# A nanobody at the strand and loop surface of CopC

The nanobody covered a patch of short strands and adjoining loops on CopC, a periplasmic copper homeostasis protein from Alphaproteobacteria. This surface mixed hydrophobic side chains with polar and charged ones.

Target sequence: MRRVFVSAAAALLVVAGAANAHPKLVSATPATNATVAKPARVTLRFSEKLMPKFSGADLMMTGMNGMKHAPMKVASAATVAPDGRTLVITPKSPLGAGTYSVAWHVVSADTHRITGNHAFAVK

Starting binder sequence: EVQLVESGGGLVQTGDSLRLSCAASGSISSDDLMAWFRQAPGKQRELVARVELYDDTHYADFAKVRFTISRDTAKQTVYLQMSSLRPEDTAVYYCAVISRYPDYWGQGTQVTVSS

All structures and binding outcomes described here were computed, and none was measured. Residues are numbered sequentially along each chain, without an antibody numbering scheme.

In the starting model, the binder's first complementarity-determining loop (CDR1) met target Met51, Lys53 and Phe54. CDR2 and the framework covered the target from Ala109 to His112, while CDR3 reached from target Lys53 and Phe54 across to His105 and Arg113. Each candidate was made from the best design so far and compared with it.

## CDR3 and target Arg113

Carrying E52Q, S99L and D103Y, the binder was predicted to bind more weakly than the starting design. Binder Asp103 had formed a salt bridge with target Arg113, the Ser99 backbone had hydrogen-bonded to the same arginine, and Glu52 had only grazed target Met51. The candidate could not be placed reliably and was dropped. Losing the charge pair may have contributed, but no mutation was isolated.

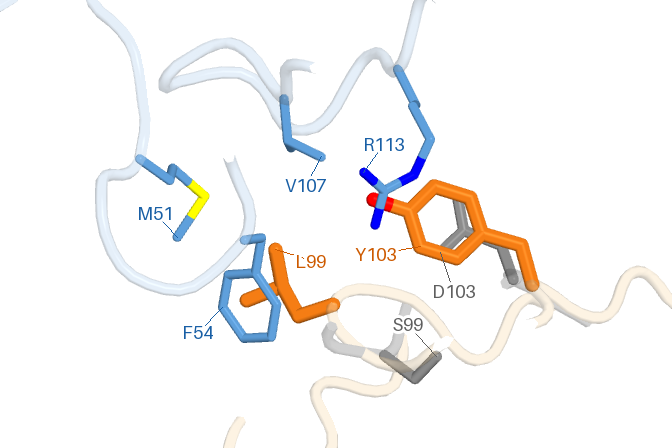
D103Y and S99L laid onto the earlier pose near target Phe54, Val107 and Arg113, with old side chains gray, new ones orange and target residues blue. In every panel, a dashed line is a polar contact in that particular model; a bond that most other predictions lack is treated as absent in the text.

S99T with R100Y appeared beneficial to predicted binding. Binder Thr99 kept the backbone hydrogen bond to target Arg113. Binder Arg100 had rested against target Lys53 and bonded to its backbone; in a shifted pose, Tyr100 lay against target Ser55, Gly56 and His105, with backbone hydrogen bonds to His105 and Arg113. An aromatic ring plausibly suited this site better than a positive charge among basic residues, although the threonine may have helped too. Both mutations were carried forward.

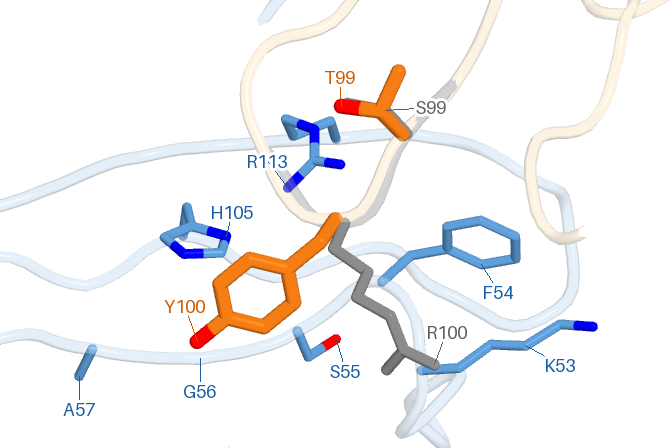
R100Y and S99T, with the old binder laid onto the new pose, near target Lys53, Gly56, His105 and Arg113.

D31E with D103W was expected to leave the binder far less able to bind CopC. Binder Asp31 had by then only skimmed target Lys53 and Phe54, whereas Asp103 still paired with target Arg113. Replacing that small acid with a bulky ring seemed the likelier cause, but no dependable model of the complex emerged. Neither mutation was kept.

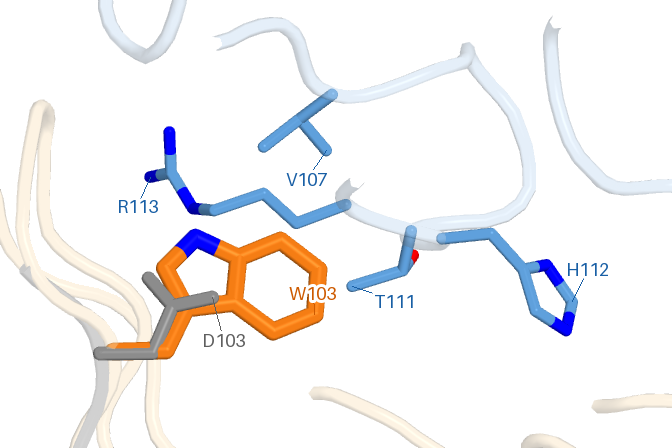
D103W laid onto the earlier pose near target Val107, Thr111, His112 and Arg113.

With I98Y and D103W, the nanobody was computed to be a much weaker binder than the best design so far. Binder Ile98 had made hydrophobic contact with target Phe54, and the salt bridge from Asp103 was again removed. Two large rings may have crowded the interface, though the new pose was too uncertain to show this. The pair was discarded.

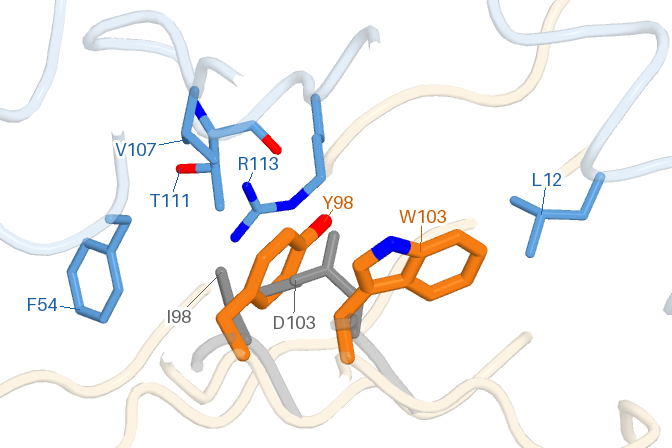
D103W and I98Y laid onto the earlier pose near target Phe54, Val107, Thr111 and Arg113.

## CDR2 and the target turn at Ala109 and Asp110

H58K together with P102A appeared favorable for modelled binding. Neither original residue had touched the target consistently, and the replacements did so only lightly, Lys58 at target Ala109 and Asp110 and Ala102 at target Arg113. The pose shifted, however: binder Ile98 gained contact with target Val107 and Thr111, and binder Tyr100 with target Phe54, while binder Tyr101 left target His105. Removing proline may have let CDR3 settle, and lysine may have complemented the nearby aspartate. Both mutations were retained.

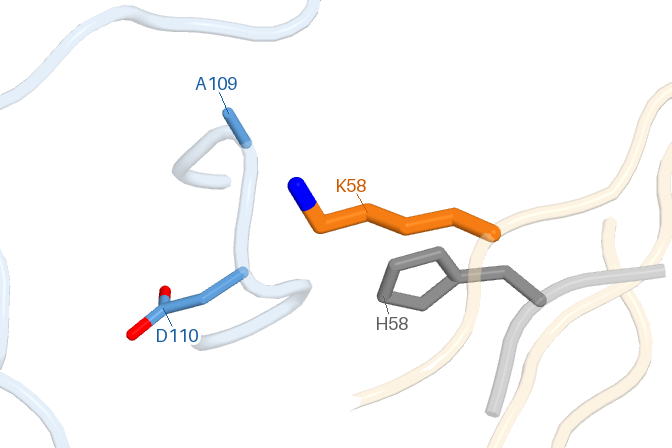
H58K beside target Ala109 and Asp110.

R50K was predicted to leave the binder much less able to engage the target. Binder Arg50 had lain against target Met51 and Thr111, hydrogen-bonding to Thr111 and the Ala109 backbone. With lysine, no trustworthy pose was found. Because the charge was unchanged, the loss suggested a need for arginine's flat guanidinium group, which can donate hydrogen bonds in several directions. Arg50 stayed.

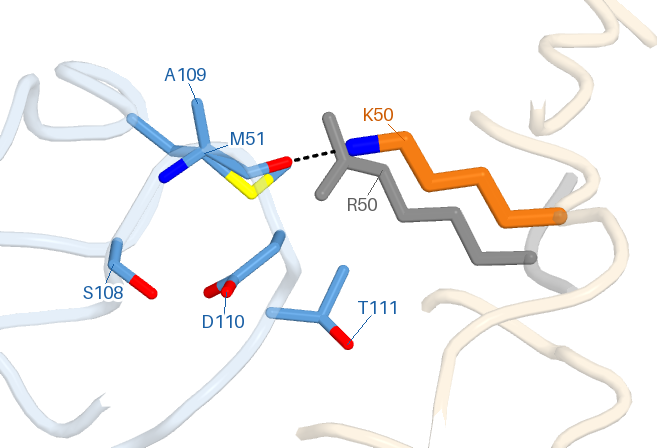
R50K near target Met51, Ala109, Asp110 and Thr111.

## CDR3 along the target strands

Carrying Y100Q, the binder was expected to be far weaker than the best design so far. Binder Gln100 preserved the backbone hydrogen bonds to target His105 and Arg113, but the tyrosine's packing against target Phe54, Gly56 and His105 disappeared and the pose moved. This single mutation implied that the side chain mattered beyond those backbone bonds, and it was rejected.

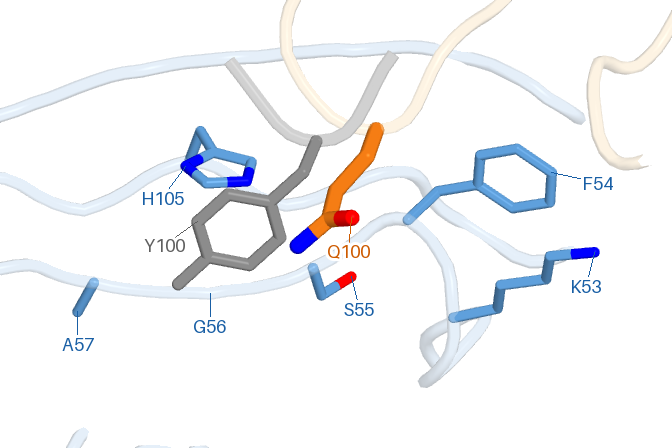
Y100Q near target Phe54, Gly56 and His105.

D103T appeared beneficial to computed binding. Binder Thr103 exchanged the aspartate's salt bridge and packing with target Arg113 for a hydrogen bond, and the backbone of binder Ala102 gained a bond to the same arginine. A negative charge was therefore dispensable here, and a compact polar residue may have let the loop fit the arginine better. Thr103 was carried forward.

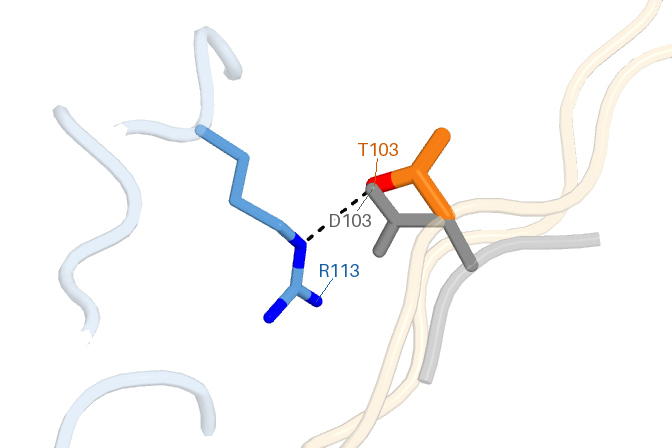
D103T beside target Arg113.

The Y100K variant was predicted to be less able to bind CopC. Binder Lys100 kept a backbone hydrogen bond to target Arg113 but lost the one to His105, along with the ring's packing. Binder Tyr101 regained contact with target His105, while binder Ile98 lost target Val107. As with glutamine, a flexible chain seemed a poor substitute for the ring, and Tyr100 remained.

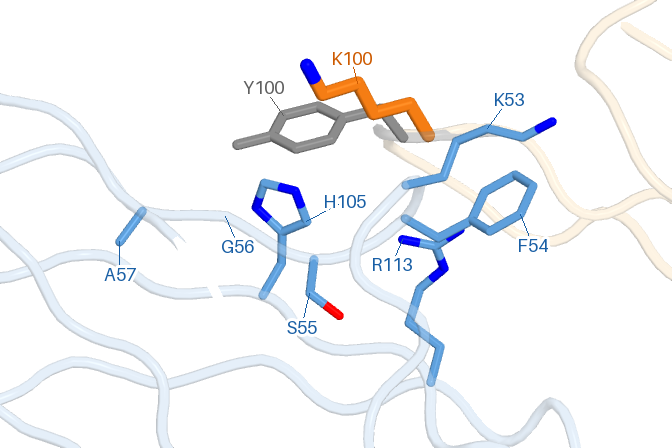
Y100K near target Lys53, Phe54, Gly56, His105 and Arg113.

## Around target Lys53 and Phe54

Bearing S30D, Y54D and I98V, the nanobody was modelled as a stronger binder than the best design so far. Binder positions 30 and 54 made no lasting contact before or after. The shorter Val98 still met target Phe54 and Val107 but gave up Thr111, which binder Leu33 now reached, and binder Glu52 gained a salt bridge with target Lys53. Repacking or added negative charge could have accounted for the gain. All three mutations were adopted.

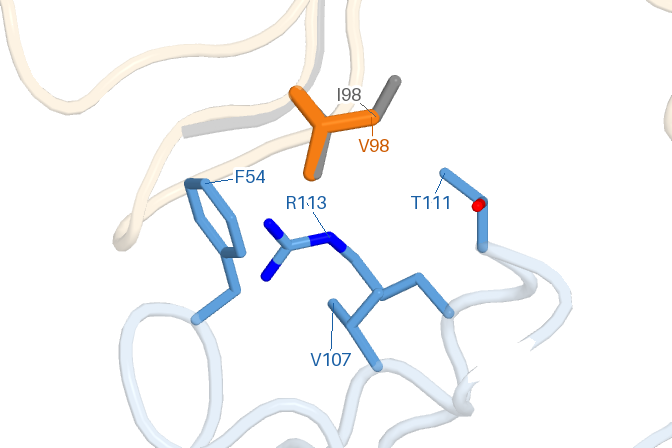
I98V near target Phe54, Val107, Thr111 and Arg113.

D32N appeared helpful to predicted binding. Like the aspartate before it, binder Asn32 merely brushed target Phe54. Its neighbor Asp31, however, traded a backbone hydrogen bond to target Lys53 for a salt bridge. The benefit was probably indirect, perhaps because removing an adjacent negative charge helped Asp31 turn toward the lysine. Asn32 was kept.

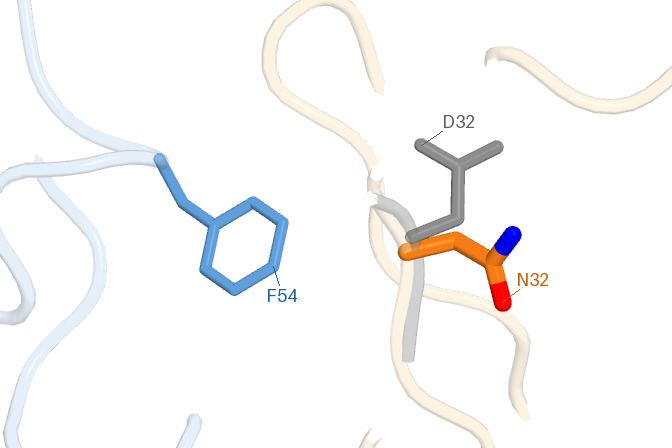
D32N beside target Phe54.

## The three CDRs across the patch

R50F with Y100H was expected to leave the binder far less able to bind. Phenylalanine could not supply the hydrogen bonds that binder Arg50 had made to target Ala109 and Thr111, and histidine offered a smaller, more polar ring to target Phe54, Gly56 and His105. The complex could not be modelled with confidence, and the two effects were not separable. The candidate was set aside.

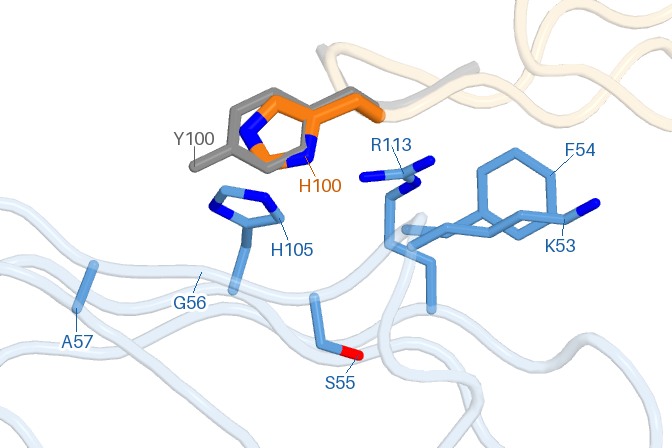
Y100H near target Phe54, Gly56, His105 and Arg113.

Carrying D31E and E52G, the binder was predicted to be weaker than the best design so far. Binder Glu31 maintained the salt bridge to target Lys53 and added a backbone hydrogen bond, but Gly52 lost its predecessor's bridge to that lysine. Binder Leu33 also left target Thr111, and binder Lys58 lost a hydrogen bond to the target Ala109 backbone while settling against Asp110. Removal of Glu52 seemed the likelier cause, and neither mutation was retained.

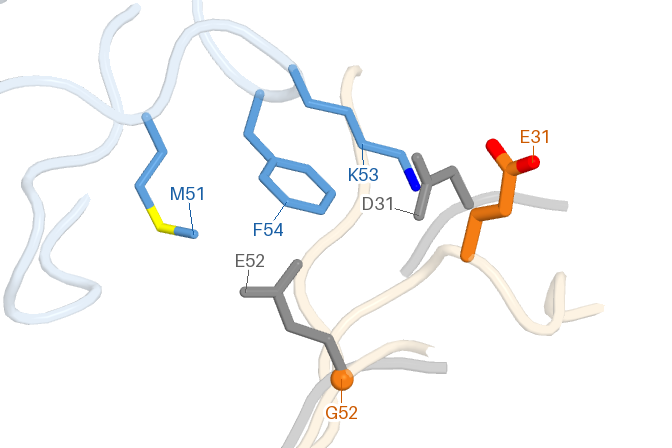
D31E and E52G near target Met51, Lys53 and Phe54.

D31N with R50K appeared detrimental to modelled binding. Neutral Asn31 in the binder lost the salt bridge to target Lys53 and made only glancing contact with Phe54. Binder Lys50 bonded to the target Ala109 backbone but lacked arginine's contacts with Met51 and Thr111, and binder Lys58 lost its own bond to Ala109. Lysine thus seemed to reproduce only part of arginine's role. The pair was dropped.

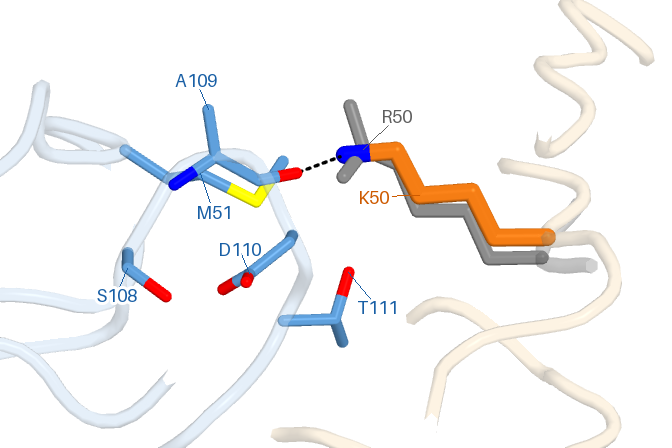
R50K near target Met51, Ser108, Ala109 and Thr111.

The variant with N32T, Y100W and Y101L was computed to be much less able to bind the target. Binder Thr32 remained marginal at target Phe54, Trp100 kept the tyrosine's contacts and added target Ser55, and Leu101 gained a backbone hydrogen bond to target Arg113. Elsewhere, the binder lost the Asp31 salt bridge, the contact of Val98 with target Phe54 and the Ala102 backbone bond. Local gains apparently came at the expense of neighboring interactions, and none of these mutations was kept.

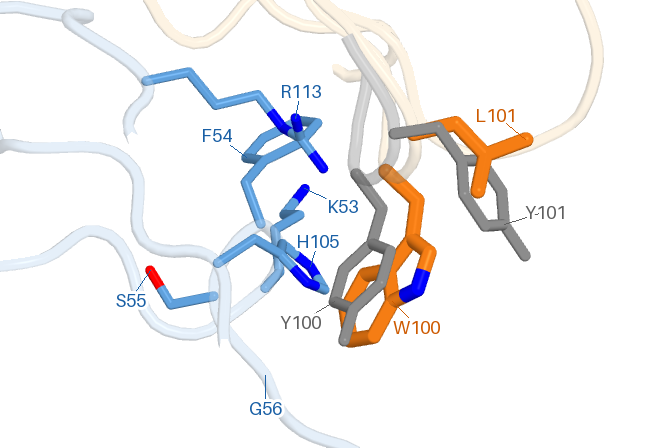
Y100W and Y101L, with the old binder laid onto the new pose, near target Phe54, Ser55, His105 and Arg113.

## The CDR3 threonines beside target Arg113

With T103S, the nanobody was expected to bind more weakly than the best design so far. Binder Ser103 touched target Arg113 without the threonine's hydrogen bond. A backbone bond to that arginine passed from binder Ala102 to Tyr101, and binder Val98 exchanged target Phe54 for Arg113. Threonine's methyl group may have helped orient its hydroxyl and the surrounding loop. Thr103 was retained.

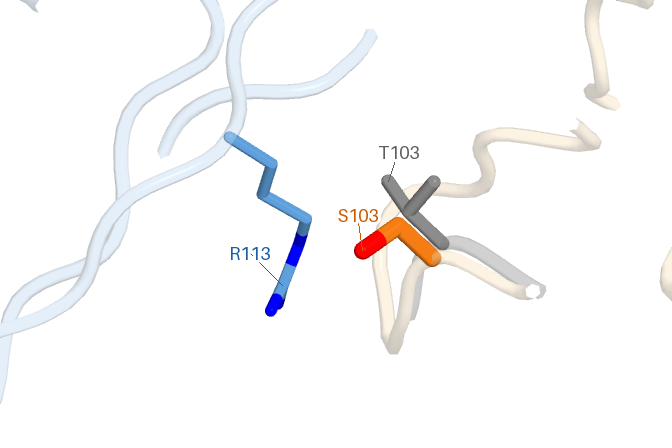
T103S beside target Arg113.

T99K appeared severely detrimental to predicted binding. Binder Thr99 had hydrogen-bonded to target Arg113 through its backbone, and the lysine variant yielded no reliable pose, so contacts alone did not explain the result. A long, positive side chain may have repelled the arginine or disturbed CDR3. The mutation was rejected.

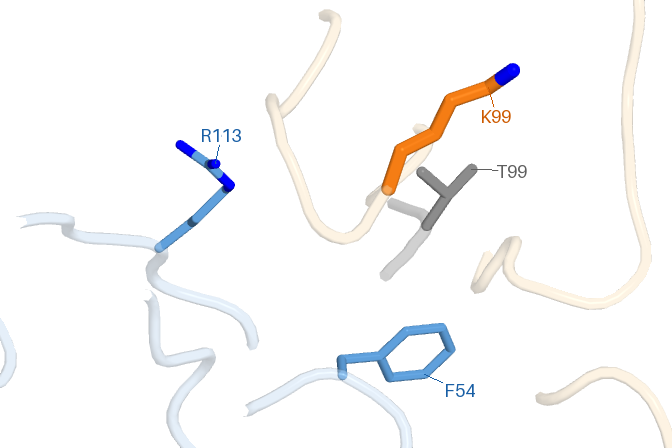
T99K near target Phe54 and Arg113.

## CDR1 and the target Lys53 loop

D31Q with Y100L was predicted to leave the binder far less able to bind CopC. Binder Gln31 lay against target Lys53 and Phe54 but could not form the salt bridge. Binder Leu100 kept the backbone bonds and the contacts with target Phe54 and His105, yet no longer reached Gly56. Either loss could have mattered, and the candidate was discarded.

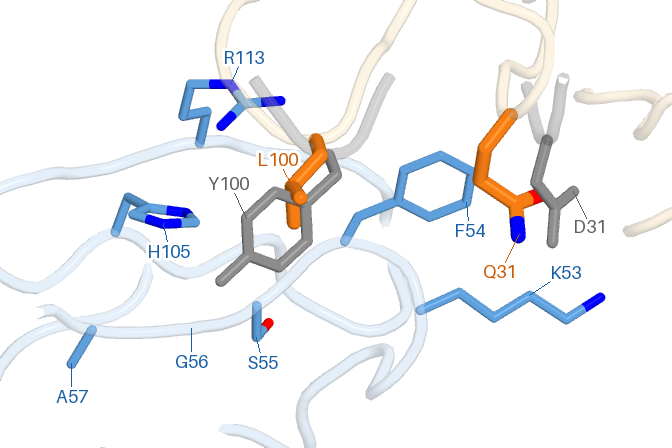
Y100L and D31Q near target Lys53, Phe54, Gly56 and His105.

Carrying D31T and N32Y, the binder was modelled as much weaker than the best design so far. Threonine removed the charge that had paired with target Lys53, while tyrosine added bulk where binder Asn32 had scarcely met target Phe54. The new pose was too uncertain to distinguish these explanations, and neither mutation was carried forward.

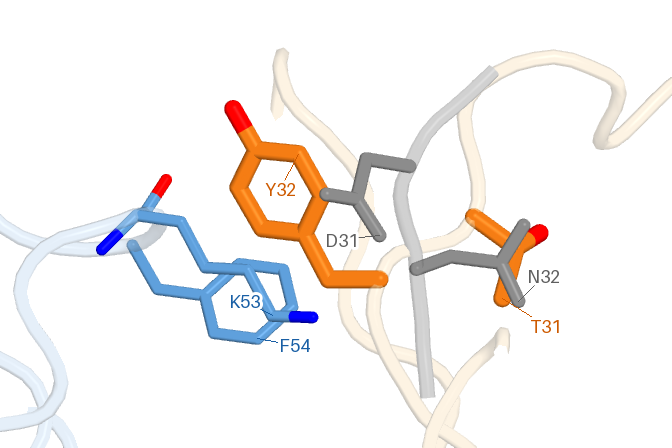
N32Y and D31T laid onto the earlier pose near target Lys53 and Phe54.

## The whole interface

The best design overall combined S30D, D32N, Y54D, H58K, I98V, S99T, R100Y, P102A and D103T. It was predicted to bind far better than the starting design, and its interface was modelled with confidence.

Final binder sequence: EVQLVESGGGLVQTGDSLRLSCAASGSISDDNLMAWFRQAPGKQRELVARVELDDDTKYADFAKVRFTISRDTAKQTVYLQMSSLRPEDTAVYYCAVVTYYATYWGQGTQVTVSS

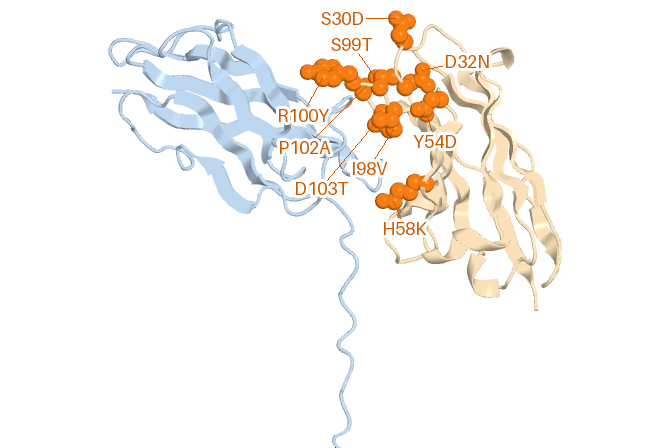
The final complex, with the target pale blue, the binder pale orange and side chains that differ from the start shown as orange spheres.

In the binder's CDR3, the predictions favored tyrosine at 100, lying across target Phe54, Gly56 and His105, and a compact hydrophobic residue at 98 against target Phe54 and Val107. Target Arg113 was held by the backbone of binder residues 99, 100 and 102 and by threonine at 103, which outperformed both aspartate and serine.

At the target turn, the models favored arginine at binder position 50 for hydrogen bonds to Ala109 and Thr111. Binder Lys58 paired with target Asp110, while binder Leu33, Phe37 and Leu47 surrounded target Thr111 with hydrophobic surface. Acidic residues at binder positions 31 and 52 suited target Lys53, although neither position was mutated alone, and neutral asparagine was preferred to aspartate at binder position 32.

The predictions disfavored lysine at binder positions 50, 99 and 100, and glutamine at 100. Large aromatic residues at 98 or 103, other replacements for Tyr100, and removal of either acid facing target Lys53 also fared poorly, but only in combined mutations, so the case for avoiding each was less certain.